Interviewer: The target is a DUF5776 domain-containing protein from Priestia, possibly just one domain of it: MGTVKVLVDDLLYYNKKDWNAKVGKAKKDNVLTVVSKIKVKSAYIYELISGMYITAATKFLKFTSK

The starting binder is an antibody Fv: VH: QVQLVQSGAEVKKPGASVKVSCKASGYTSTEQLMHWVRQAPGQRLEWMGWIEVQVGVTRYSQKFQDRVTITRDTSTTTAYMELSSLRSEDTAVYYCALYQVSSSGAGFSIWGQGTMVTVSS VL: DIVMTQSPDSLAVSLGERATINCKSSQSLYKSSMGKNFLAWYQQKPGQPPNLLIYWASNRASGVPDRFSGSGSGTDFTLTISSLQAEDVAVYYCHQFYSGTSTFGGGTKVEIK

Here is the predicted structure of the unmutated complex.
Amino acid sequence: MGTVKVLVDDLLYYNKKDWNAKVGKAKKDNVLTVVSKIKVKSAYIYELISGMYITAATKFLKFTSK
Amino acid sequence: QVQLVQSGAEVKKPGASVKVSCKASGYTSTEQLMHWVRQAPGQRLEWMGWIEVQVGVTRYSQKFQDRVTITRDTSTTTAYMELSSLRSEDTAVYYCALYQVSSSGAGFSIWGQGTMVTVSS
Amino acid sequence: DIVMTQSPDSLAVSLGERATINCKSSQSLYKSSMGKNFLAWYQQKPGQPPNLLIYWASNRASGVPDRFSGSGSGTDFTLTISSLQAEDVAVYYCHQFYSGTSTFGGGTKVEIK
Repeated sequence: MGTVKVLVDDLLYYNKKDWNAKVGKAKKDNVLTVVSKIKVKSAYIYELISGMYITAATKFLKFTSK
Repeated sequence: QVQLVQSGAEVKKPGASVKVSCKASGYTSTEQLMHWVRQAPGQRLEWMGWIEVQVGVTRYSQKFQDRVTITRDTSTTTAYMELSSLRSEDTAVYYCALYQVSSSGAGFSIWGQGTMVTVSS
Repeated sequence: DIVMTQSPDSLAVSLGERATINCKSSQSLYKSSMGKNFLAWYQQKPGQPPNLLIYWASNRASGVPDRFSGSGSGTDFTLTISSLQAEDVAVYYCHQFYSGTSTFGGGTKVEIK
């Protein structure tokens, strides 16, 4: 579905749709492949090709459609 | 194109560990999943896990999660797979492979040459 | 884990004839957000790493002859070799990478009858 470029120094990386499931941090300028966008309560998250999750909040990343 | 060169063949005794290296010609800022896949003689391909080379996040097969550790070194663009508590059934060729999604495909288009690990008493 | 089941385990086909290999997954591999099935086919010859043939169930990888085709969706997939050549003697594997884990089918050995 597209890519995201990380805009912040430490973007949290999750292995479940759960904020408590952090497993790592992506760095500024990393480019990640997005396969879906999922709504969880009042916020959106991206599912990555790896099956991991990140926030979809635009202040943290720039999405490019493919 | 990215190239993957693996370390040489190993002979190990049961109970030991083996660490296989996979040197890439380079890493990019784009997400790259380096997978490890093994194949015992005459047997099917068996996925062991992957590492995302920029972030260092891993995911392991349920079968191997208690014995495998996958790491990488970004300064040398080298990934490592360490398998502990070796048994004779771990005798196999071990491959690294890069999973890629691009305009030209999605899959394991780039493989290392394989590393034979023999576990014998 | 998603289980991948290939059939048959082995297959003998005369030169120039059609070979058909089936793969079934224990759950759907179709990701609607992508409009793609996360299913690939690989060819492996003795002493070599696998070689990508088909991605997203039906797309031929670069350099793969057009006698190779993939079809199917969801849980049922097929690899077809329309006119078997001598160089097609190999083991063929289906593979999934749907949601962060990877599974290979058991393989199908294709031989000349």

Where do they meet?

Designer: Mostly along target strands, around Y13, V23 to A26 and V31 to S36, and at the I49–S50 loop and nearby M52. Antibody residues carry HC or LC, for heavy or light chain, numbered sequentially along each; unlabelled residues are the target's. Every structure and outcome here is computed, with designs judged at the predicted interface, and nothing is measured.

Interviewer: The first round has HC V to M at position 57, LC F to L at 38 and LC F to Y at 97. The valine touches Y13, V23 and M52; both phenylalanines touch I49. Would this variant lose grip?

Designer: Yes, its predicted grip loosens greatly, with no reliable pose. Reshaping these hydrophobic contacts together may spoil the fit.

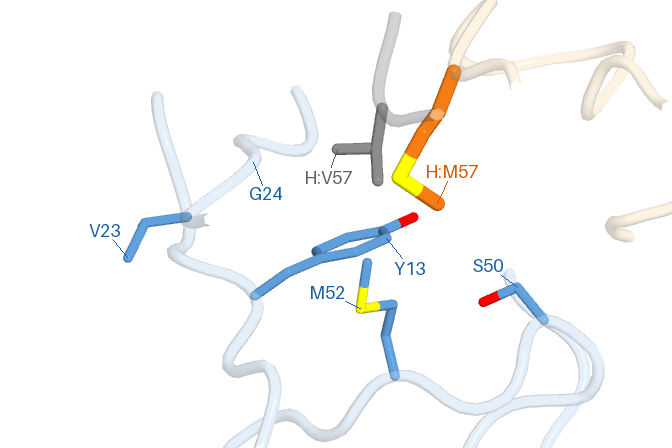
HC V to M at position 57 near Y13, V23 and M52, with old side chains gray, new ones orange and target residues blue. Throughout, dashed lines are the polar contacts of just the one model drawn; the text counts only contacts that most of the models share.

Interviewer: Take HC V to E at position 55, T to R at 58 and Y to R at 99. The valine meets Y13, K25 and A26; the others graze M52 and I49, respectively. Would that strengthen binding?

Designer: No, predicted binding is far weaker, and the pose is uncertain. Charges may be costly beside these largely nonpolar surfaces.

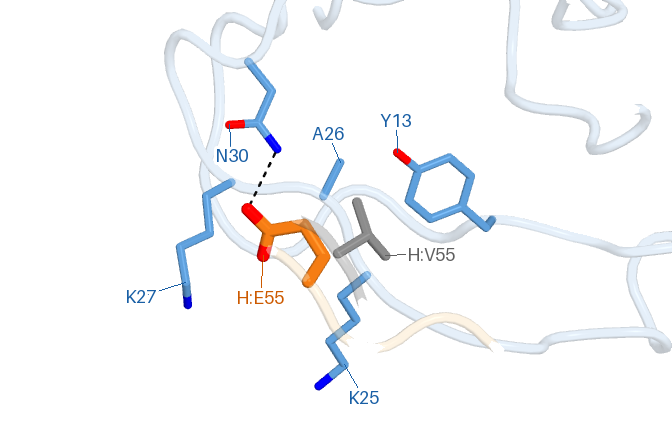
HC V to E at position 55 near Y13, K25 and A26.

Interviewer: Now HC S to N at position 29 and LC S to L at 33. The former pairs backbones with V31; the latter hydrogen-bonds to V35's backbone. Better or worse?

Designer: Worse, in the prediction. The asparagine adds a bond to D29's backbone, but the leucine only rests against V35 and S36. Losing the serine's hydrogen bond may outweigh the gains.

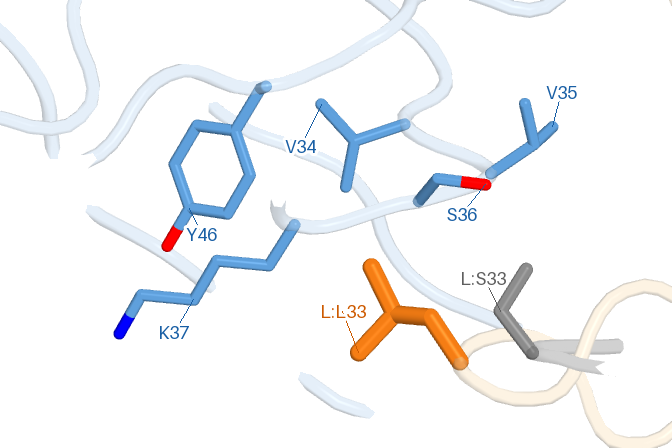
LC S to L at position 33 near V35, S36 and K37.

Interviewer: Next come HC T to R at position 30, HC R to L at 59, LC S to E at 99 and LC G to S at 100. HC R59 lies against M52; the rest brush V31, S50 or G51. Would grip suffer?

Designer: Yes, badly by prediction. No dependable pose emerges, so no single replacement can be blamed.

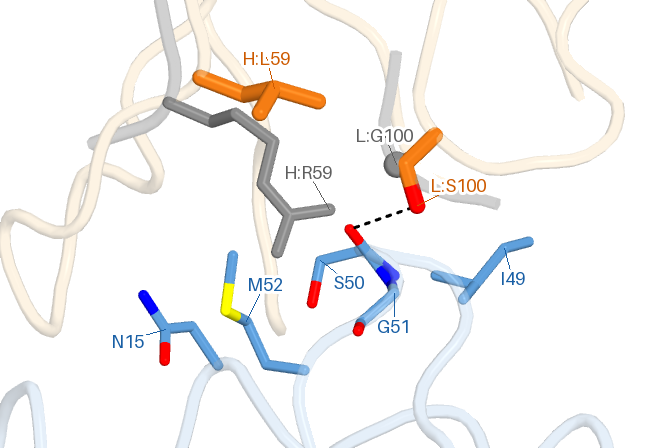
LC G to S at position 100 and HC R to L at 59 near S50, G51 and M52.

Interviewer: Consider HC E to K at position 31, HC V to E at 101 and LC F to N at 97. HC E31 hydrogen-bonds to Y13 and the V31 and T33 backbones; the others touch I49. Would binding strengthen?

Designer: No, it is expected to weaken sharply, with no trustworthy pose. Reversing a charge while stripping nonpolar cover from I49 is plausibly too disruptive.

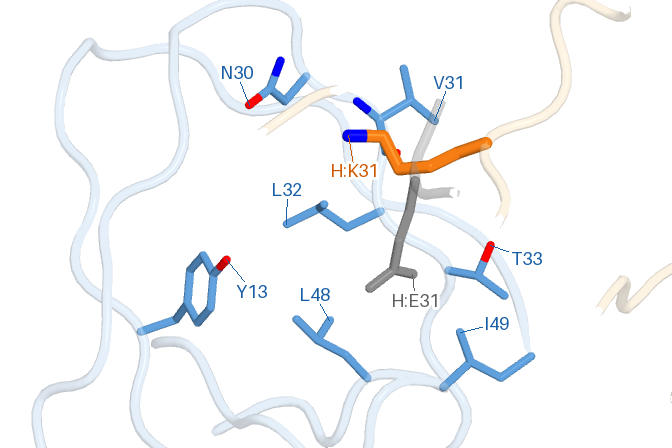
HC E to K at position 31 near Y13, V31 and T33.

Interviewer: What about HC S to D at position 29, T to I at 30 and V to S at 55? The first two meet V31, the last Y13, K25 and A26. Better or worse?

Designer: Neither; predicted binding is similar, so the starting design remains the running best. Backbone pairing survives and the isoleucine leans on V31, perhaps offsetting the serine's loss of K25 and A26.

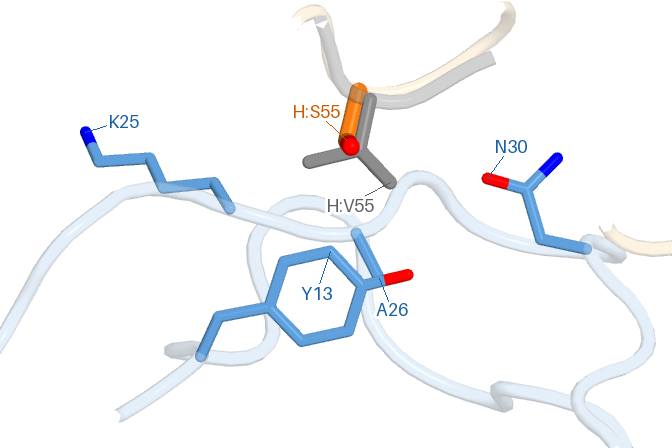
HC V to S at position 55 near Y13, K25 and A26.

Interviewer: Then HC L to P at position 33 and R to Y at 59, which touch S50 and M52, respectively. Would the grip loosen?

Designer: Yes, greatly, and the prediction settles on no convincing pose. Proline may distort CDR-H1, or the arginine may be missed.

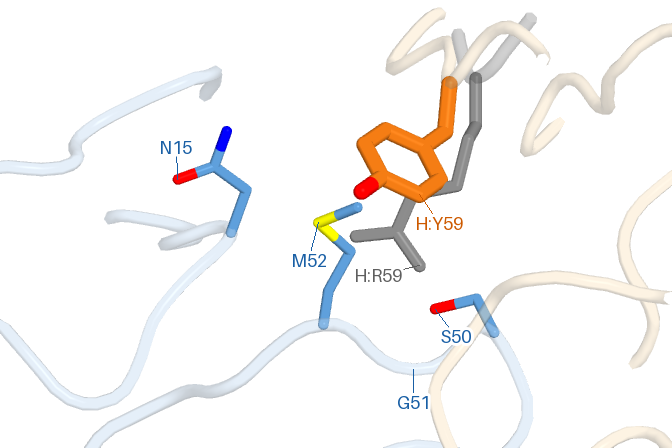
HC R to Y at position 59 near S50 and M52.

Interviewer: Try HC V to I at position 55, LC S to D at 33 and LC S to A at 99. The valine meets Y13, K25 and A26, LC S33 bonds to V35's backbone, and LC S99 grazes G51. Would binding strengthen?

Designer: Yes, predicted binding strengthens, and all three enter the running best. The isoleucine also reaches G24, while the aspartate hydrogen-bonds to S36 and K37's backbone. Fuller packing and new polar bonds probably share the credit.

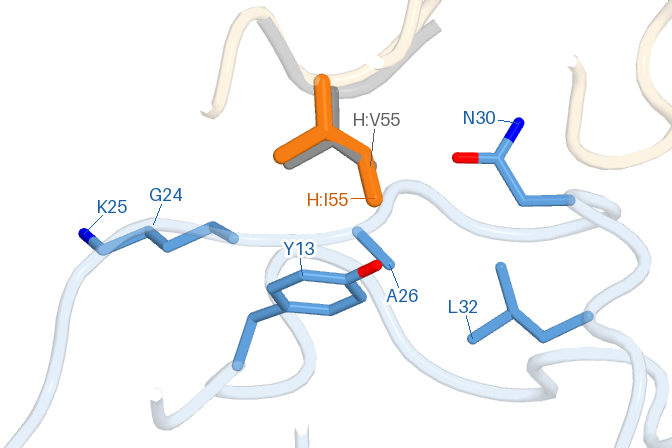
HC V to I at position 55 near Y13, G24, K25 and A26.

Interviewer: From there, HC V to I at position 57, HC Y to A at 99 and LC G to D at 100. The valine touches Y13 and V23, the tyrosine I49, and the glycine skims S50 and G51. Better or worse?

Designer: Far worse, as modelled. The aspartate reaches M52, but the isoleucine loses V23, and both HC A99 and LC F97 are off I49. Uncovering that hydrophobic residue likely hurts.

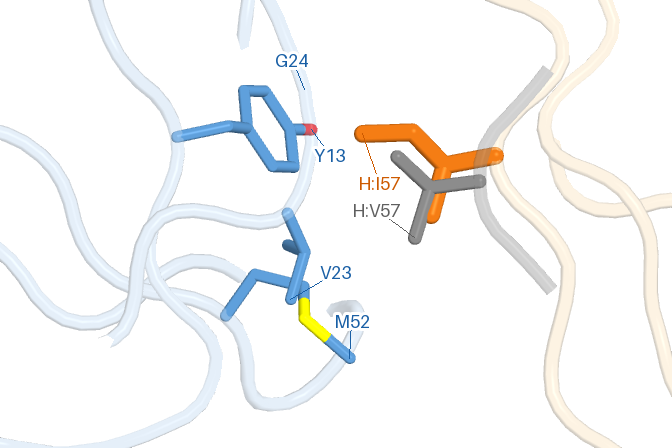
HC V to I at position 57 near Y13 and V23.

Interviewer: Suppose HC T to H at position 30 and Q to L at 54. The threonine contacts V31; the glutamine hardly reaches N30. Would this lose grip?

Designer: No, its predicted grip tightens, and both join the running best. Histidine keeps the V31 contact and leucine settles against N30, which may seal this edge better.

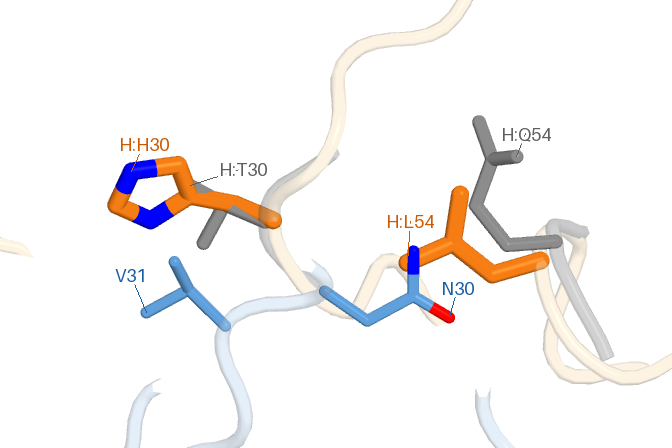
HC T to H at position 30 and Q to L at 54 near N30 and V31.

Interviewer: Now HC E to I at position 52 and V to E at 101. The glutamate grazes Y13; the valine touches T33 and I49. Would binding strengthen?

Designer: No, it weakens greatly in the prediction. The isoleucine meets Y13 and the new glutamate forms a salt bridge with K66, but HC L54 loses N30, HC I55 loses G24 and HC E31 loses T33. The new contacts may come at the expense of overall fit.

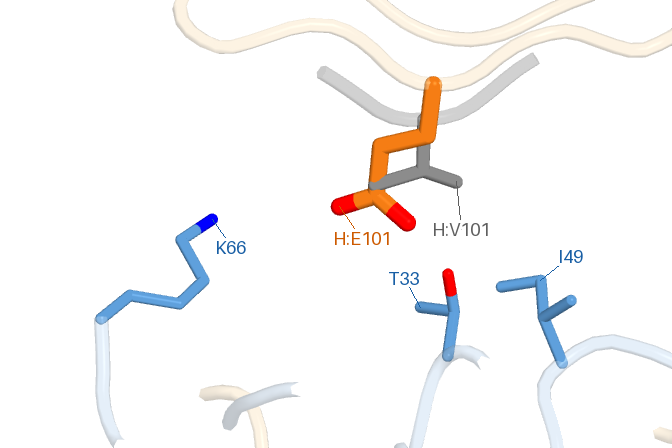
HC V to E at position 101 near T33, I49 and K66.

Interviewer: Take those same replacements plus HC W to L at position 50 and A to G at 106. The tryptophan touches S50 and M52; the alanine has no stable contact. Better or worse?

Designer: Better, by prediction, and all four enter the running best. HC L50 and HC G106 make no lasting contact, yet HC I52 now spans Y13, S50 and M52. HC E101 pairs with K66, and HC Y99 hydrogen-bonds to T33. Removing the tryptophan plausibly makes room for the isoleucine, though the glycine may contribute.

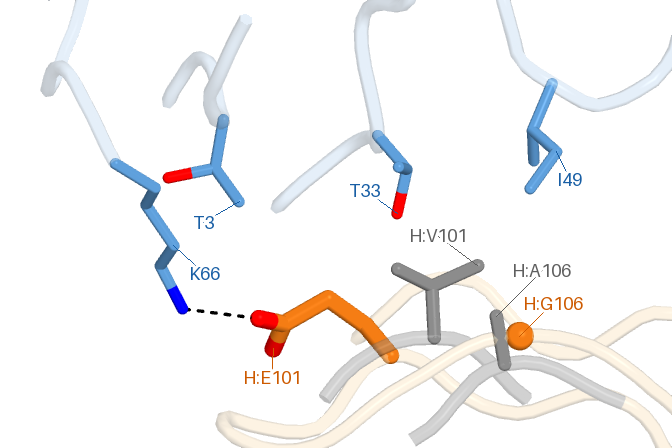
HC V to E at position 101 and A to G at 106 with T3, T33, I49 and K66.

Interviewer: Next, LC K to R at position 31 and A to S at 99. The lysine touches V35 and forms a salt bridge with E47; the alanine skims E47, S50 and G51. Would grip loosen?

Designer: No, predicted grip stays about the same, and neither is kept. Arginine preserves the bridge and bonds to S36, while LC D33 loses its S36 bond, probably an even trade.

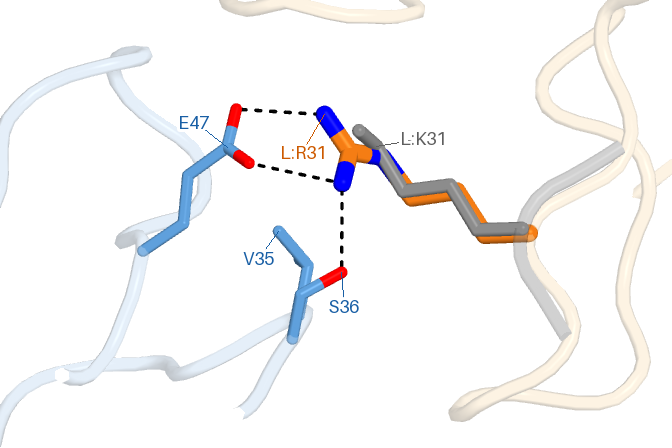
LC K to R at position 31 near V35, S36 and E47.

Interviewer: Would HC Y to M at position 99 and E to Q at 101 strengthen binding? The tyrosine bonds to T33 and covers I49; the glutamate touches T3 and pairs with K66.

Designer: No, the computed grip weakens. Methionine keeps I49 and glutamine takes over bonding to T33, but the salt bridge disappears, a likely cost.

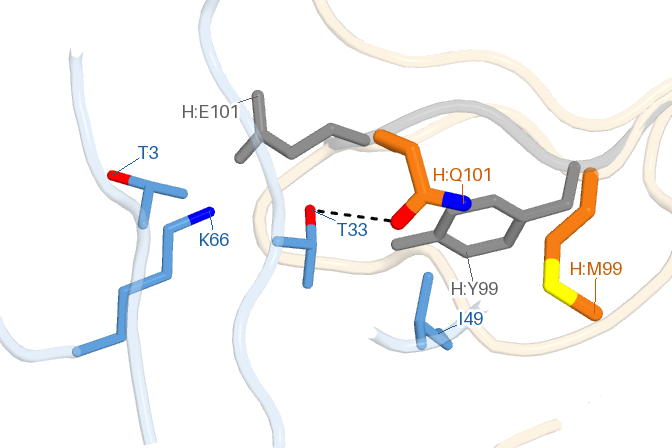
HC E to Q at position 101 and Y to M at 99 near T33, I49 and K66.

Interviewer: Then HC L to H at position 33 and R to G at 59. The leucine touches I49 and S50; the arginine bonds to S50's backbone and lies along M52. Better or worse?

Designer: Much worse, the prediction says. Histidine retains the leucine's contacts, but glycine holds nothing. I suspect the missing arginine, though a polar ring beside I49 could also hurt.

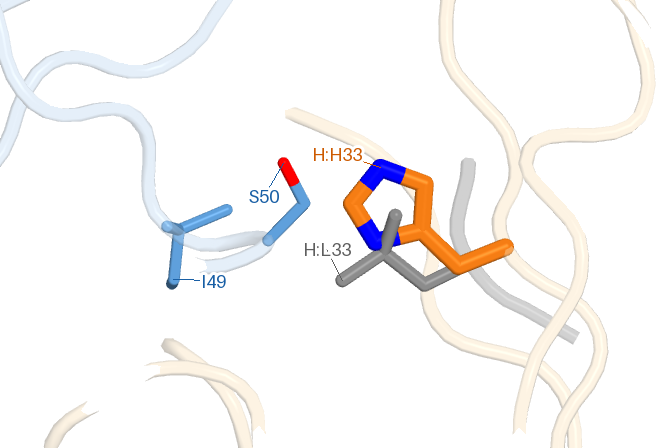
HC L to H at position 33 near I49 and S50.

Interviewer: Consider HC I to M at position 55 and LC D to G at 33. The isoleucine meets Y13, K25 and A26; the aspartate bonds to S36 and K37's backbone. Would grip loosen?

Designer: Yes, it is predicted to loosen. Methionine shifts toward V23 and G24, leaving K25 and A26, while glycine forfeits the hydrogen bonds. Either could explain it.

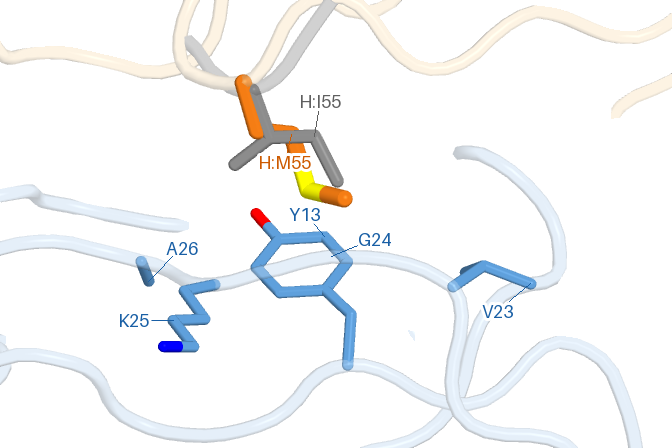
HC I to M at position 55 near Y13 and V23 to A26.

Interviewer: Try HC E to D at position 31, I to L at 55 and S to G at 102, with LC A to V at 99. The glutamate meets V31 and L32, the isoleucine Y13, K25 and A26; the serine brushes K66, the alanine E47, S50 and G51. Stronger binding?

Designer: No, far weaker as modelled. Aspartate adds a bond to T33's backbone and valine presses on E47 and G51, but leucine loses A26, and other CDR-H2 contacts with Y13, V23 and M52 vanish. That loop seems sensitive to fit.

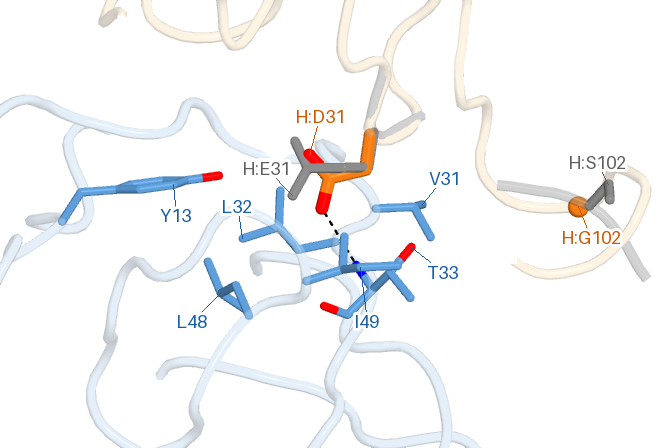
HC E to D at position 31 and S to G at 102 with V31, L32 and T33.

Interviewer: Now HC S to L at position 29, E to P at 31 and E to A at 101, with LC G to L at 100. The first two pair backbones with V31, HC E101 pairs with K66, and the glycine skims I49 to G51. Better or worse?

Designer: Far worse in prediction, with no credible pose. Proline lacks a backbone NH and alanine cannot form the salt bridge, so both contacts may fail.

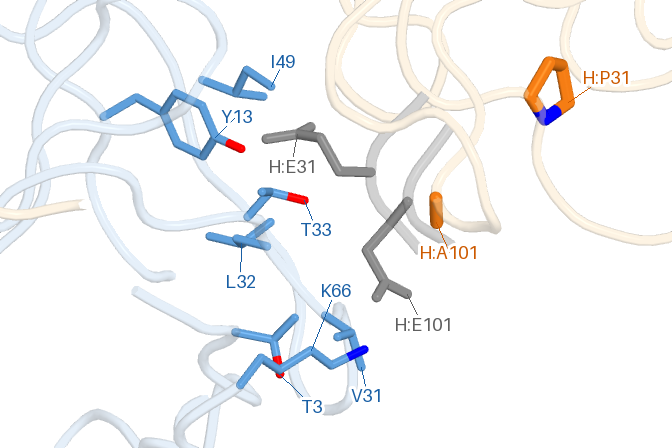
HC E to P at position 31 and E to A at 101, laid onto the earlier pose, with V31, L32 and K66.

Interviewer: Which design is best overall?

Designer: The one from round twelve, which carries rounds eight and ten forward. Its interface is confidently modelled, and it is predicted to bind far better than the start: VH: QVQLVQSGAEVKKPGASVKVSCKASGYTSHEQLMHWVRQAPGQRLEWMGLIIVLIGVTRYSQKFQDRVTITRDTSTTTAYMELSSLRSEDTAVYYCALYQESSSGGGFSIWGQGTMVTVSS VL: DIVMTQSPDSLAVSLGERATINCKSSQSLYKSDMGKNFLAWYQQKPGQPPNLLIYWASNRASGVPDRFSGSGSGTDFTLTISSLQAEDVAVYYCHQFYAGTSTFGGGTKVEIK

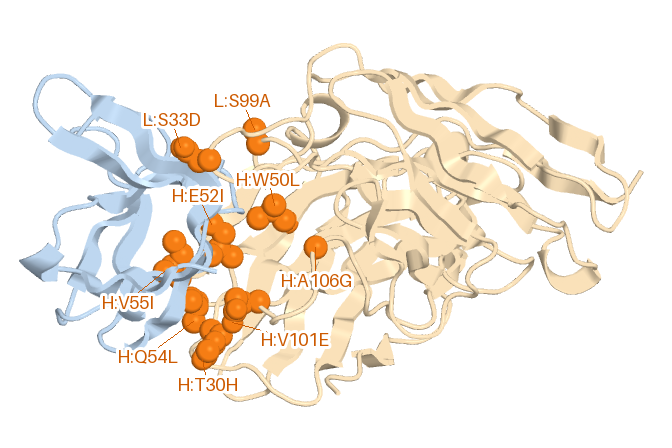
The final complex, target pale blue and binder pale orange, with side chains that differ from the start as orange spheres.

Interviewer: What does this target want from a binder?

Designer: The predictions favor backbone pairing with V31 through HC 29 and 31, and branched hydrophobic side chains at HC 52, 55 and 57 over Y13, V23, A26 and M52. They favor covering I49 with HC L33 and HC Y99, and keeping HC R59 beside S50 and M52. Around the edges, they favor a positive charge at LC 31 for E47, a hydrogen-bond acceptor at LC 33 for S36 and K37, and glutamate at HC 101 for K66.

That glutamate and HC I52 are favored only alongside smaller residues at HC 50 and 106. The predictions also argue against proline in CDR-H1, uncovering I49 and trimming polar anchors to glycine, though these lessons all come from combined replacements.